The target was a MaoC-like domain-containing protein from Actinomycetes, or possibly one domain of it. Its binding site combined a β-strand available for backbone pairing, a neighboring helical surface rich in nonpolar side chains, and the loops around them.

Target sequence: MRLEAPTITRETLAAFAAASGDGNPVHLDPEAARAAGQPDVFAHGMLSMAWLGRLVTSAFPQARLAGLTVRFTAVTPLGAEPVFTLERVDETSVCLRGELADGTVTVVGRATLHV

Starting design, a 69-residue minibinder: GFFDFLGGNVTLDFEEEDLRFEKMSKKEVKKLQKEARKALKNNSKKAPKLLFFVAIYFVEKEFDGSDQQ

Predicted starting complex, target first:
């Protein structure tokens, strides 16, 4: 199962920071991002986690979602069009993954489901 | 606060199934956003889950313009 996210823009990140209260300057100020070792601002990891959550609830009722564990493996840069995938492991778990167009894995995860 | 560090894990457990993040009213979303902001400020263990629900609502309203109901 596959979900393509919209392009990450500065406007998206500013809107998410305002909505969430997560105003970490690495997502908003290019100088702060460069000080953190990145060429420009990058997406909040929580956006990727939310796209993974939506992917799970597109395949299962939300009431079945018992747990979600993710690990961030690369930043999601400005201008990215990330793609998220879900693969069933068994009756109560799925594997989750986020990738960039060049094949870079940005997030890996697992969701657990109530029976 | 939420982490942006590489290699670390974020784990959320959902023991309460009464959350209706697909059907939340505007008032419920504002309440959730207030709780998330407070949790971030206080470095609460609840912050990641609250921020996740804000983010779920955000991506449903701000990102998903191609697949309308």
């Amino acid at each position: 199962m596959r979900l393509e996210a919209p392009t990450i823009t500065r406007e998206t990140l500013a809107a998410f920071a305002a909505a969430s209260g997560d105003g970490n300057p690495v997502h908003l100020d290019p100088e702060a991002a460069r000080a953190a070792g990145q060429p420009d601002v990058f997406a909040h990891g929580m956006l990727s986690m939310a796209w993974l959550g939506r992917l799970v609830t597109s395949a299962f009722p939300q009431a079945r979602l018992a747990g979600l564990t993710v690990r961030f493996t690369a930043v999601t840069p400005l201008g990215a069009e990330p793609v998220f995938t879900l693969e069933r492991v068994d009756e109560t778990s799925v594997c989750l993954r986020g990738e960039l167009a060049d094949g870079t894995v940005t997030v890996v995860g697992r969701a657990t489901l109530h029976v | 606060g939420f982490f942006d560090f590489l290699g670390g894990n974020v784990t959320l457990d959902f023991e309460e199934e009464d959350l209706r993040f697909e059907k939340m009213s505007k008032k419920e979303v504002k309440k959730l956003q207030k709780e998330a902001r407070k949790a971030l400020k206080n470095n609460s263990k609840k912050a990641p889950k609250l921020l996740f629900f804000v983010a779920i609502y955000f991506v449903e309203k701000e990102f998903d313009g191609s697949d309308q109901q």

The binder laid its first strand along the target's Ala66 to Phe72. Its second helix rested against the target's helices, around Phe16 and from Met46 to Arg54, while its first helix reached the target's Ala18 to Asp22. All structures and binding changes here were computed rather than measured, reflecting how a structure prediction model rated each variant's interface.

The first mutant, Phe14Tyr, had lower predicted affinity than the start, which remained the working design. In the binder's strand, both residues packed against the target's Leu65, Ala66 and Gly67 and made a backbone hydrogen bond with Ala66. The contacts did not explain the loss, though tyrosine's hydroxyl may have been costly to accommodate without a partner.

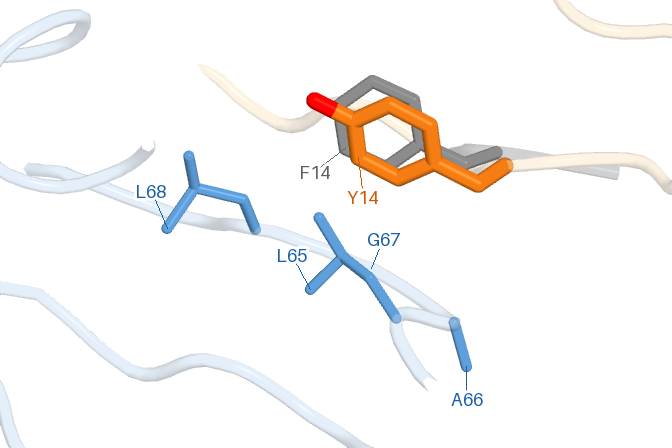
Phe14Tyr is shown with the old side chain in gray, the new one in orange, and the target's Leu65, Ala66, Gly67 and Leu68 in blue. These views use one predicted model apiece and draw its polar contacts as dashes; the text follows the consensus of the predictions, so the two can differ.

Pairing Asp13Lys with Glu17Lys left predicted affinity about the same, and neither swap was kept. Binder strand position 13 only grazed the target's Ala66 and Gly67 with either side chain, and loop position 17 had no lasting contact. Both charge reversals probably lay too far outside the interface to matter.

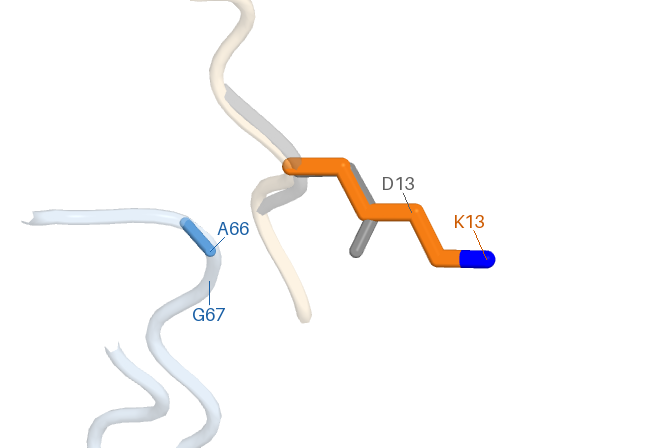
Asp13Lys is shown beside the target's Ala66 and Gly67.

With Val59Ile, in the binder's second helix, predicted affinity was higher, and the swap entered the working design. Isoleucine met the same target residues as valine, Ala50 and Trp51, and its extra carbon plausibly filled that nonpolar patch more fully. Elsewhere, the binder's Phe21 took over from its Ile56 in contacting the target's Gly53, and the binder's Asp64 lost a salt bridge to the target's Arg54.

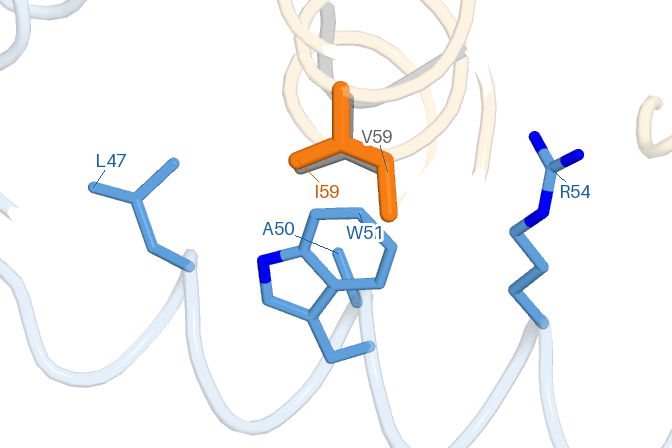
Val59Ile appears with the target's Leu47, Ala50, Trp51 and Arg54.

The next mutant combined Leu51Arg and Phe52Val in the same helix, and its predicted affinity was far lower. The leucine had rested on the target's Ser20 and Met46, and the phenylalanine on its Met46, Met49, Ala50, Gly53 and Leu68. The mutant could not be placed reliably, so its contacts were unknown. Either adding a charge beside a greasy surface or removing a large ring could have been responsible, and both swaps were dropped.

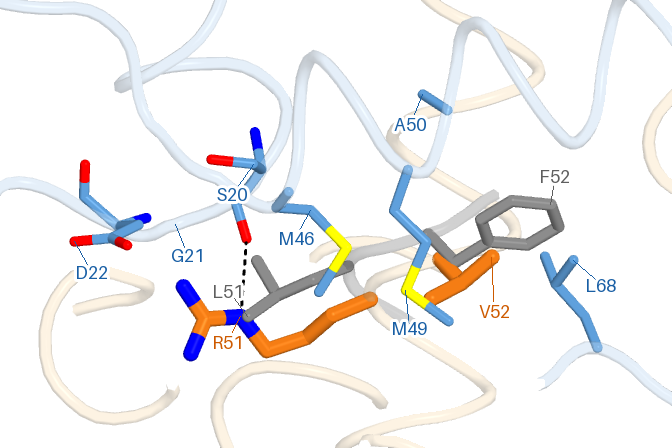
Leu51Arg and Phe52Val are shown with the target's Ser20, Gly21, Asp22, Met46, Met49, Ala50 and Leu68.

Predicted affinity hardly moved with Phe2Trp and Gly8Gln, so the working design stood. In the binder's opening loop, phenylalanine had made no stable contact, and tryptophan merely brushed the target's Asp22. Binder position 8 stayed at the fringe of the target's Val70, Arg71 and Phe72. Neither larger side chain appeared to find much to hold.

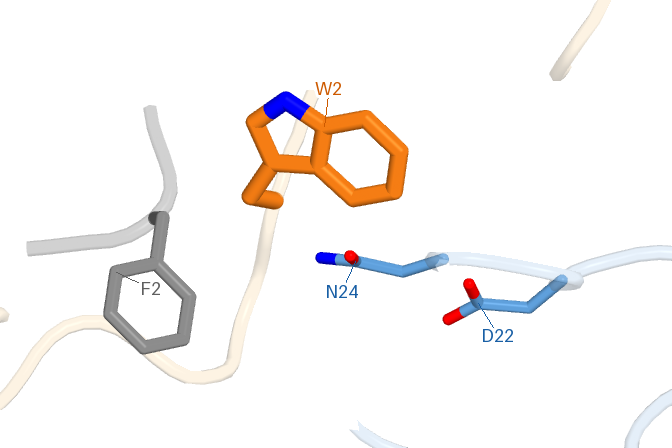
Phe2Trp is shown near the target's Asp22 and Asn24, with the old binder laid onto the new pose.

Leu40Met, in the binder's first helix, also left predicted affinity essentially unchanged and was not adopted. Leucine had lain against the target's Gly21 and Asp22, whereas methionine kept only Gly21. This loop of the target seemed to tolerate either of these similarly sized nonpolar residues.

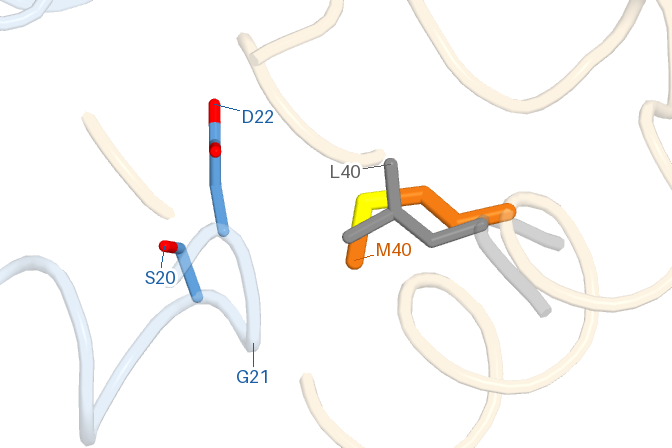
Leu40Met appears beside the target's Ser20, Gly21 and Asp22.

Two strand swaps, Gly8Ser and Thr11Asn, together gave higher predicted affinity, and both joined Val59Ile in the working design. Where glycine had only skimmed the target, serine made a backbone-to-backbone hydrogen bond with the target's Phe72. Asparagine preserved threonine's packing and hydrogen bond with the target's Thr69. The binder's opening loop also engaged, its Gly1 and Phe2 both reaching the target's Asn24, although some packing was lost elsewhere. Serine is less flexible than glycine and may have steadied the start of the strand, but neither swap was tested alone.

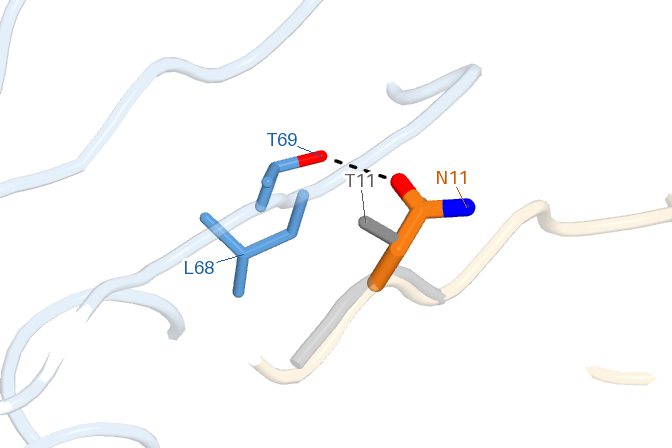
Thr11Asn is shown with the target's Leu68 and Thr69.

When Ala55Ser and Phe58Leu were made in the second helix, predicted affinity was far lower, and the pair was discarded. Serine kept alanine's contacts with the target's Phe16 and Met46, but put a hydroxyl against nonpolar side chains. The phenylalanine had spanned the target's Thr12, Ala15, Phe16 and Leu47, while leucine met Ala19 and Ser20 instead. Burying a polar group and vacating the ring's patch were both plausible costs.

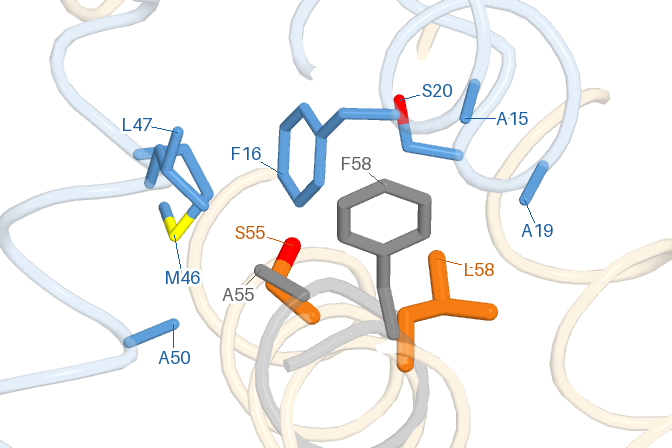
Ala55Ser and Phe58Leu appear among the target's Ala15, Phe16, Ala19, Ser20, Met46, Leu47 and Ala50.

Glu60Tyr, further along that helix, lowered predicted affinity and was set aside. Glutamate had packed against the target's Arg54 and formed a salt bridge with it, whereas neutral tyrosine scarcely reached it. The ring apparently could not make up for the lost charge pair.

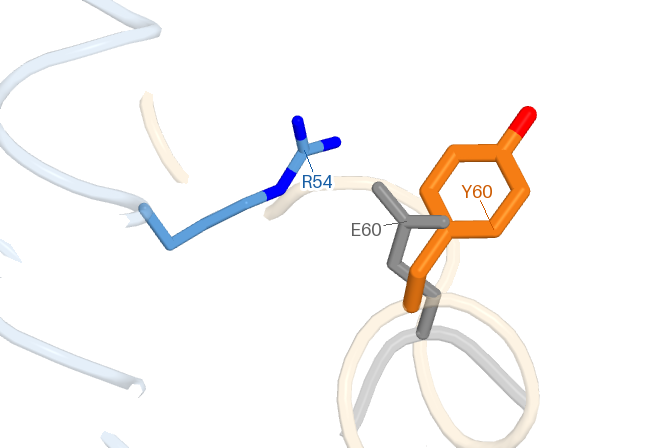
Glu60Tyr is shown beside the target's Arg54.

The Leu6Val mutant was about level with the working design in predicted affinity and was not carried forward. From the binder's opening loop, valine retained leucine's contacts with the target's Thr73 and Ala74 and added Val75. Touching another residue evidently did not guarantee a better interface.

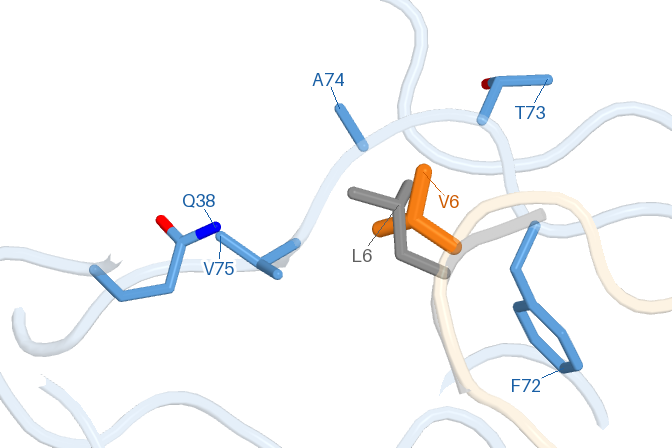
Leu6Val appears with the target's Gln38, Phe72, Thr73, Ala74 and Val75.

Predicted affinity was lower for Val10Ser, so the binder's strand kept its valine. That residue had packed against the target's Met49 and paired its backbone with the target's Val70. Serine did neither, bonding instead to the backbone of the target's Phe72. This suggested that the strand had slipped once it lost a nonpolar, β-branched residue, a type well suited to sheets.

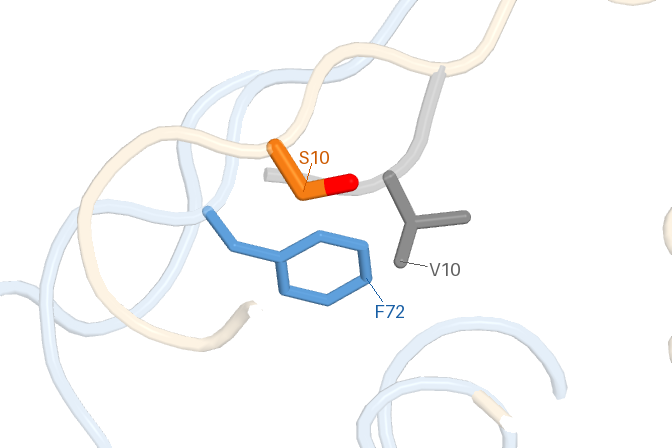
Val10Ser is shown near the target's Phe72, with the old binder superimposed on the new pose.

A mutant carrying Asp4Thr and Ala55Tyr had far lower predicted affinity, and neither swap was retained. Despite lying near the like charge of the target's Asp22, the binder's loop aspartate had hydrogen-bonded to the backbone of the target's Gly45 and Met46 and packed against its Gly45 and Phe72. Threonine kept only the Gly45 packing. Tyrosine added the target's Ser20 to alanine's contacts with Phe16 and Met46, but may have crowded a tight junction between helices. The two effects could not be separated.

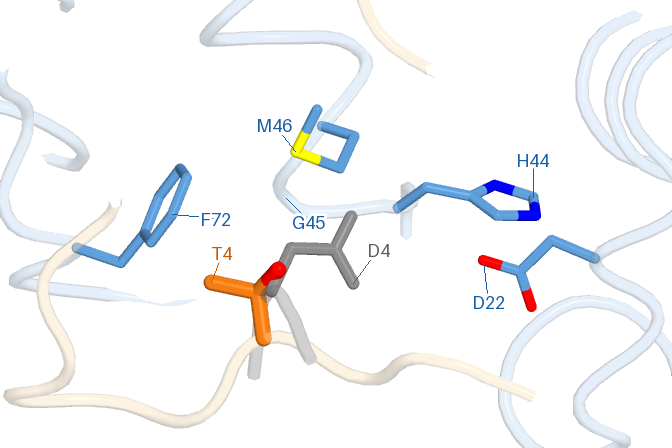
Asp4Thr is shown with the target's Asp22, His44, Gly45, Met46 and Phe72.

Phe14Tyr came up again, now on the updated working design, and was dropped after giving lower predicted affinity. Tyrosine held the backbone bond to the target's Ala66 and the packing from Leu65 to Gly67, but lacked phenylalanine's contact with Leu68. The salt bridge from the binder's Glu60 to the target's Arg54 also disappeared. A loss in both backgrounds suggested that this spot suited a ring without a hydroxyl.

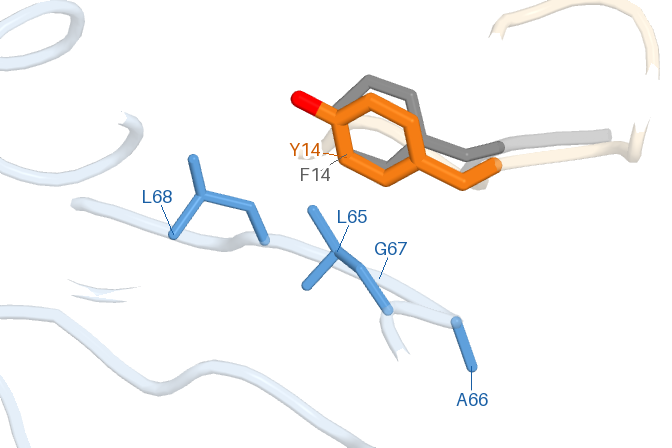
Phe14Tyr appears against the target's Leu65, Ala66, Gly67 and Leu68.

Combining Asp4Glu with Glu60Tyr produced lower predicted affinity, leaving the working design as it was. Glutamate kept aspartate's charge but none of its steady contacts, which hinted that side-chain length mattered for bonding to the target's backbone. Tyrosine again only grazed the target's Arg54. Because Glu60Tyr had been unfavorable alone, any added cost from Asp4Glu remained uncertain.

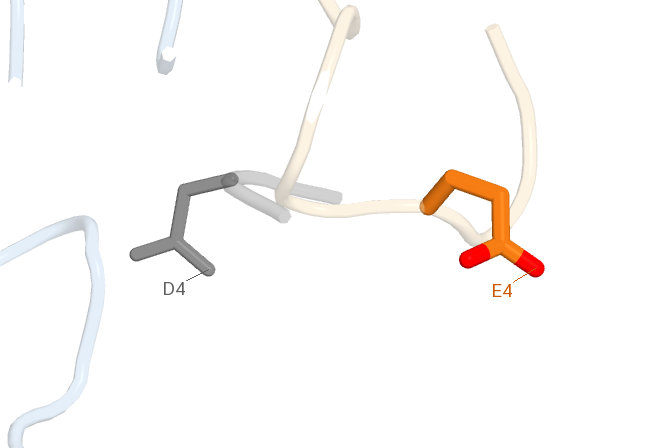
Asp4Glu is shown with the old binder laid onto the new pose and no target residue close enough to draw.

For Phe52Ile, predicted affinity was far lower, and phenylalanine stayed. Isoleucine still touched the target's Met46, Met49 and Ala50 but no longer reached its Gly53 or Leu68. The ring had bridged the target's helix and strand, so being nonpolar was apparently not enough without that reach. This also fitted the earlier double mutant containing Phe52Val.

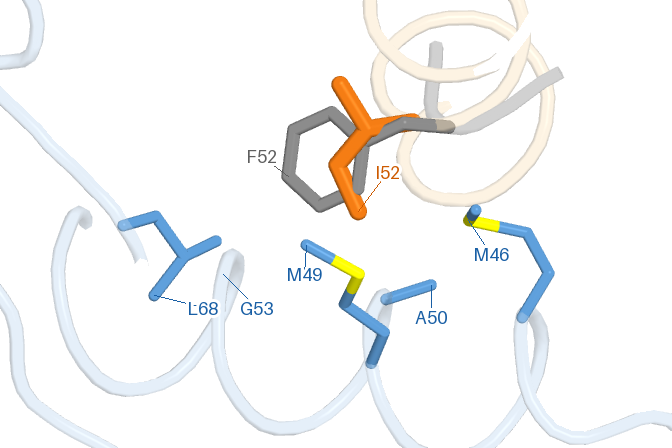
Phe52Ile is shown among the target's Met46, Met49, Ala50, Gly53 and Leu68.

Val54Ser, also in the second helix, sent predicted affinity far lower and was not kept. Valine had sat against the target's Ser20, while serine made only glancing contact with Ala19 and Ser20. So small a contact change hardly accounted for the size of the loss, and valine may also have supported the binder's own fold. The binder's Gly1 lost its bond to the target's Asn24 too, as in several other unfavorable mutants.

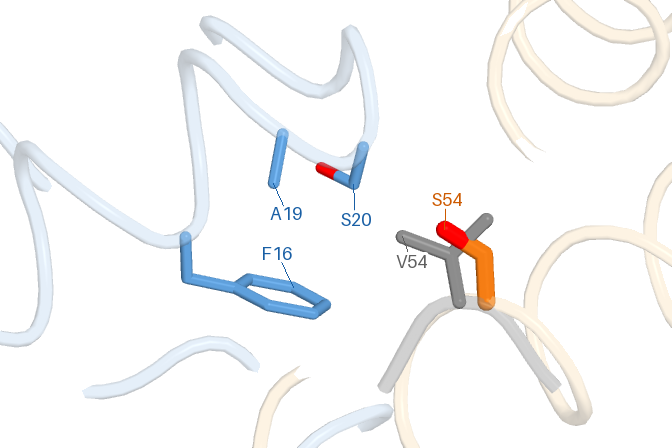
Val54Ser appears beside the target's Phe16, Ala19 and Ser20.

With Val10Met, predicted affinity came out lower, and the working design was unchanged. Methionine kept the backbone bond to the target's Val70 and the packing against Met49, and also reached Met46 and Phe72. However, the binder's Gly1 and Phe2 lost the target's Asn24, and the binder's Phe3 lost the target's Met46. The longer side chain may have displaced the opening loop and, like serine, lacked valine's strand-favoring branch.

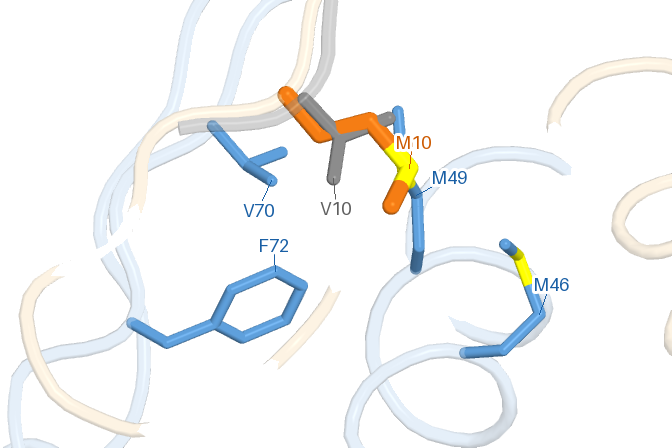
Val10Met is shown with the target's Met46, Met49, Val70 and Phe72.

The best design overall therefore carried Gly8Ser, Thr11Asn and Val59Ile. Its predicted affinity was far higher than that of the start, and its interface was modelled with confidence.

Final sequence: GFFDFLGSNVNLDFEEEDLRFEKMSKKEVKKLQKEARKALKNNSKKAPKLLFFVAIYFIEKEFDGSDQQ

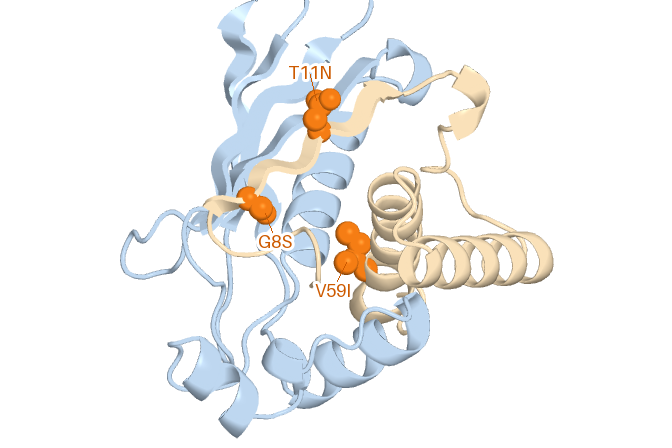
The whole final complex is shown with the target in pale blue, the binder in pale orange, and the side chains that differ from the start as orange spheres.

Against this target, the predictions favored a binder strand paired with the target's Ala66 to Phe72, alongside a closely packed nonpolar helix. On the binder's strand, they preferred compact, branched Val10, the plain ring of Phe14, and Ser8 together with Asn11. On the binder's helix, they favored aromatic Phe52, nonpolar Val54, the slightly larger Ile59, and acidic Glu60 facing the target's Arg54. The binder's nonpolar Leu51, small Ala55, aromatic Phe58 and short, hydrogen-bonding Asp4 also looked worth preserving, though each was changed only in a pair. Binder positions 2, 6, 13, 17 and 40 tolerated the swaps tried. The changes to avoid, by these predictions, were shrinking the central ring, making packed nonpolar residues polar, removing the acid at binder position 60, and adding bulk where the fit already seemed snug.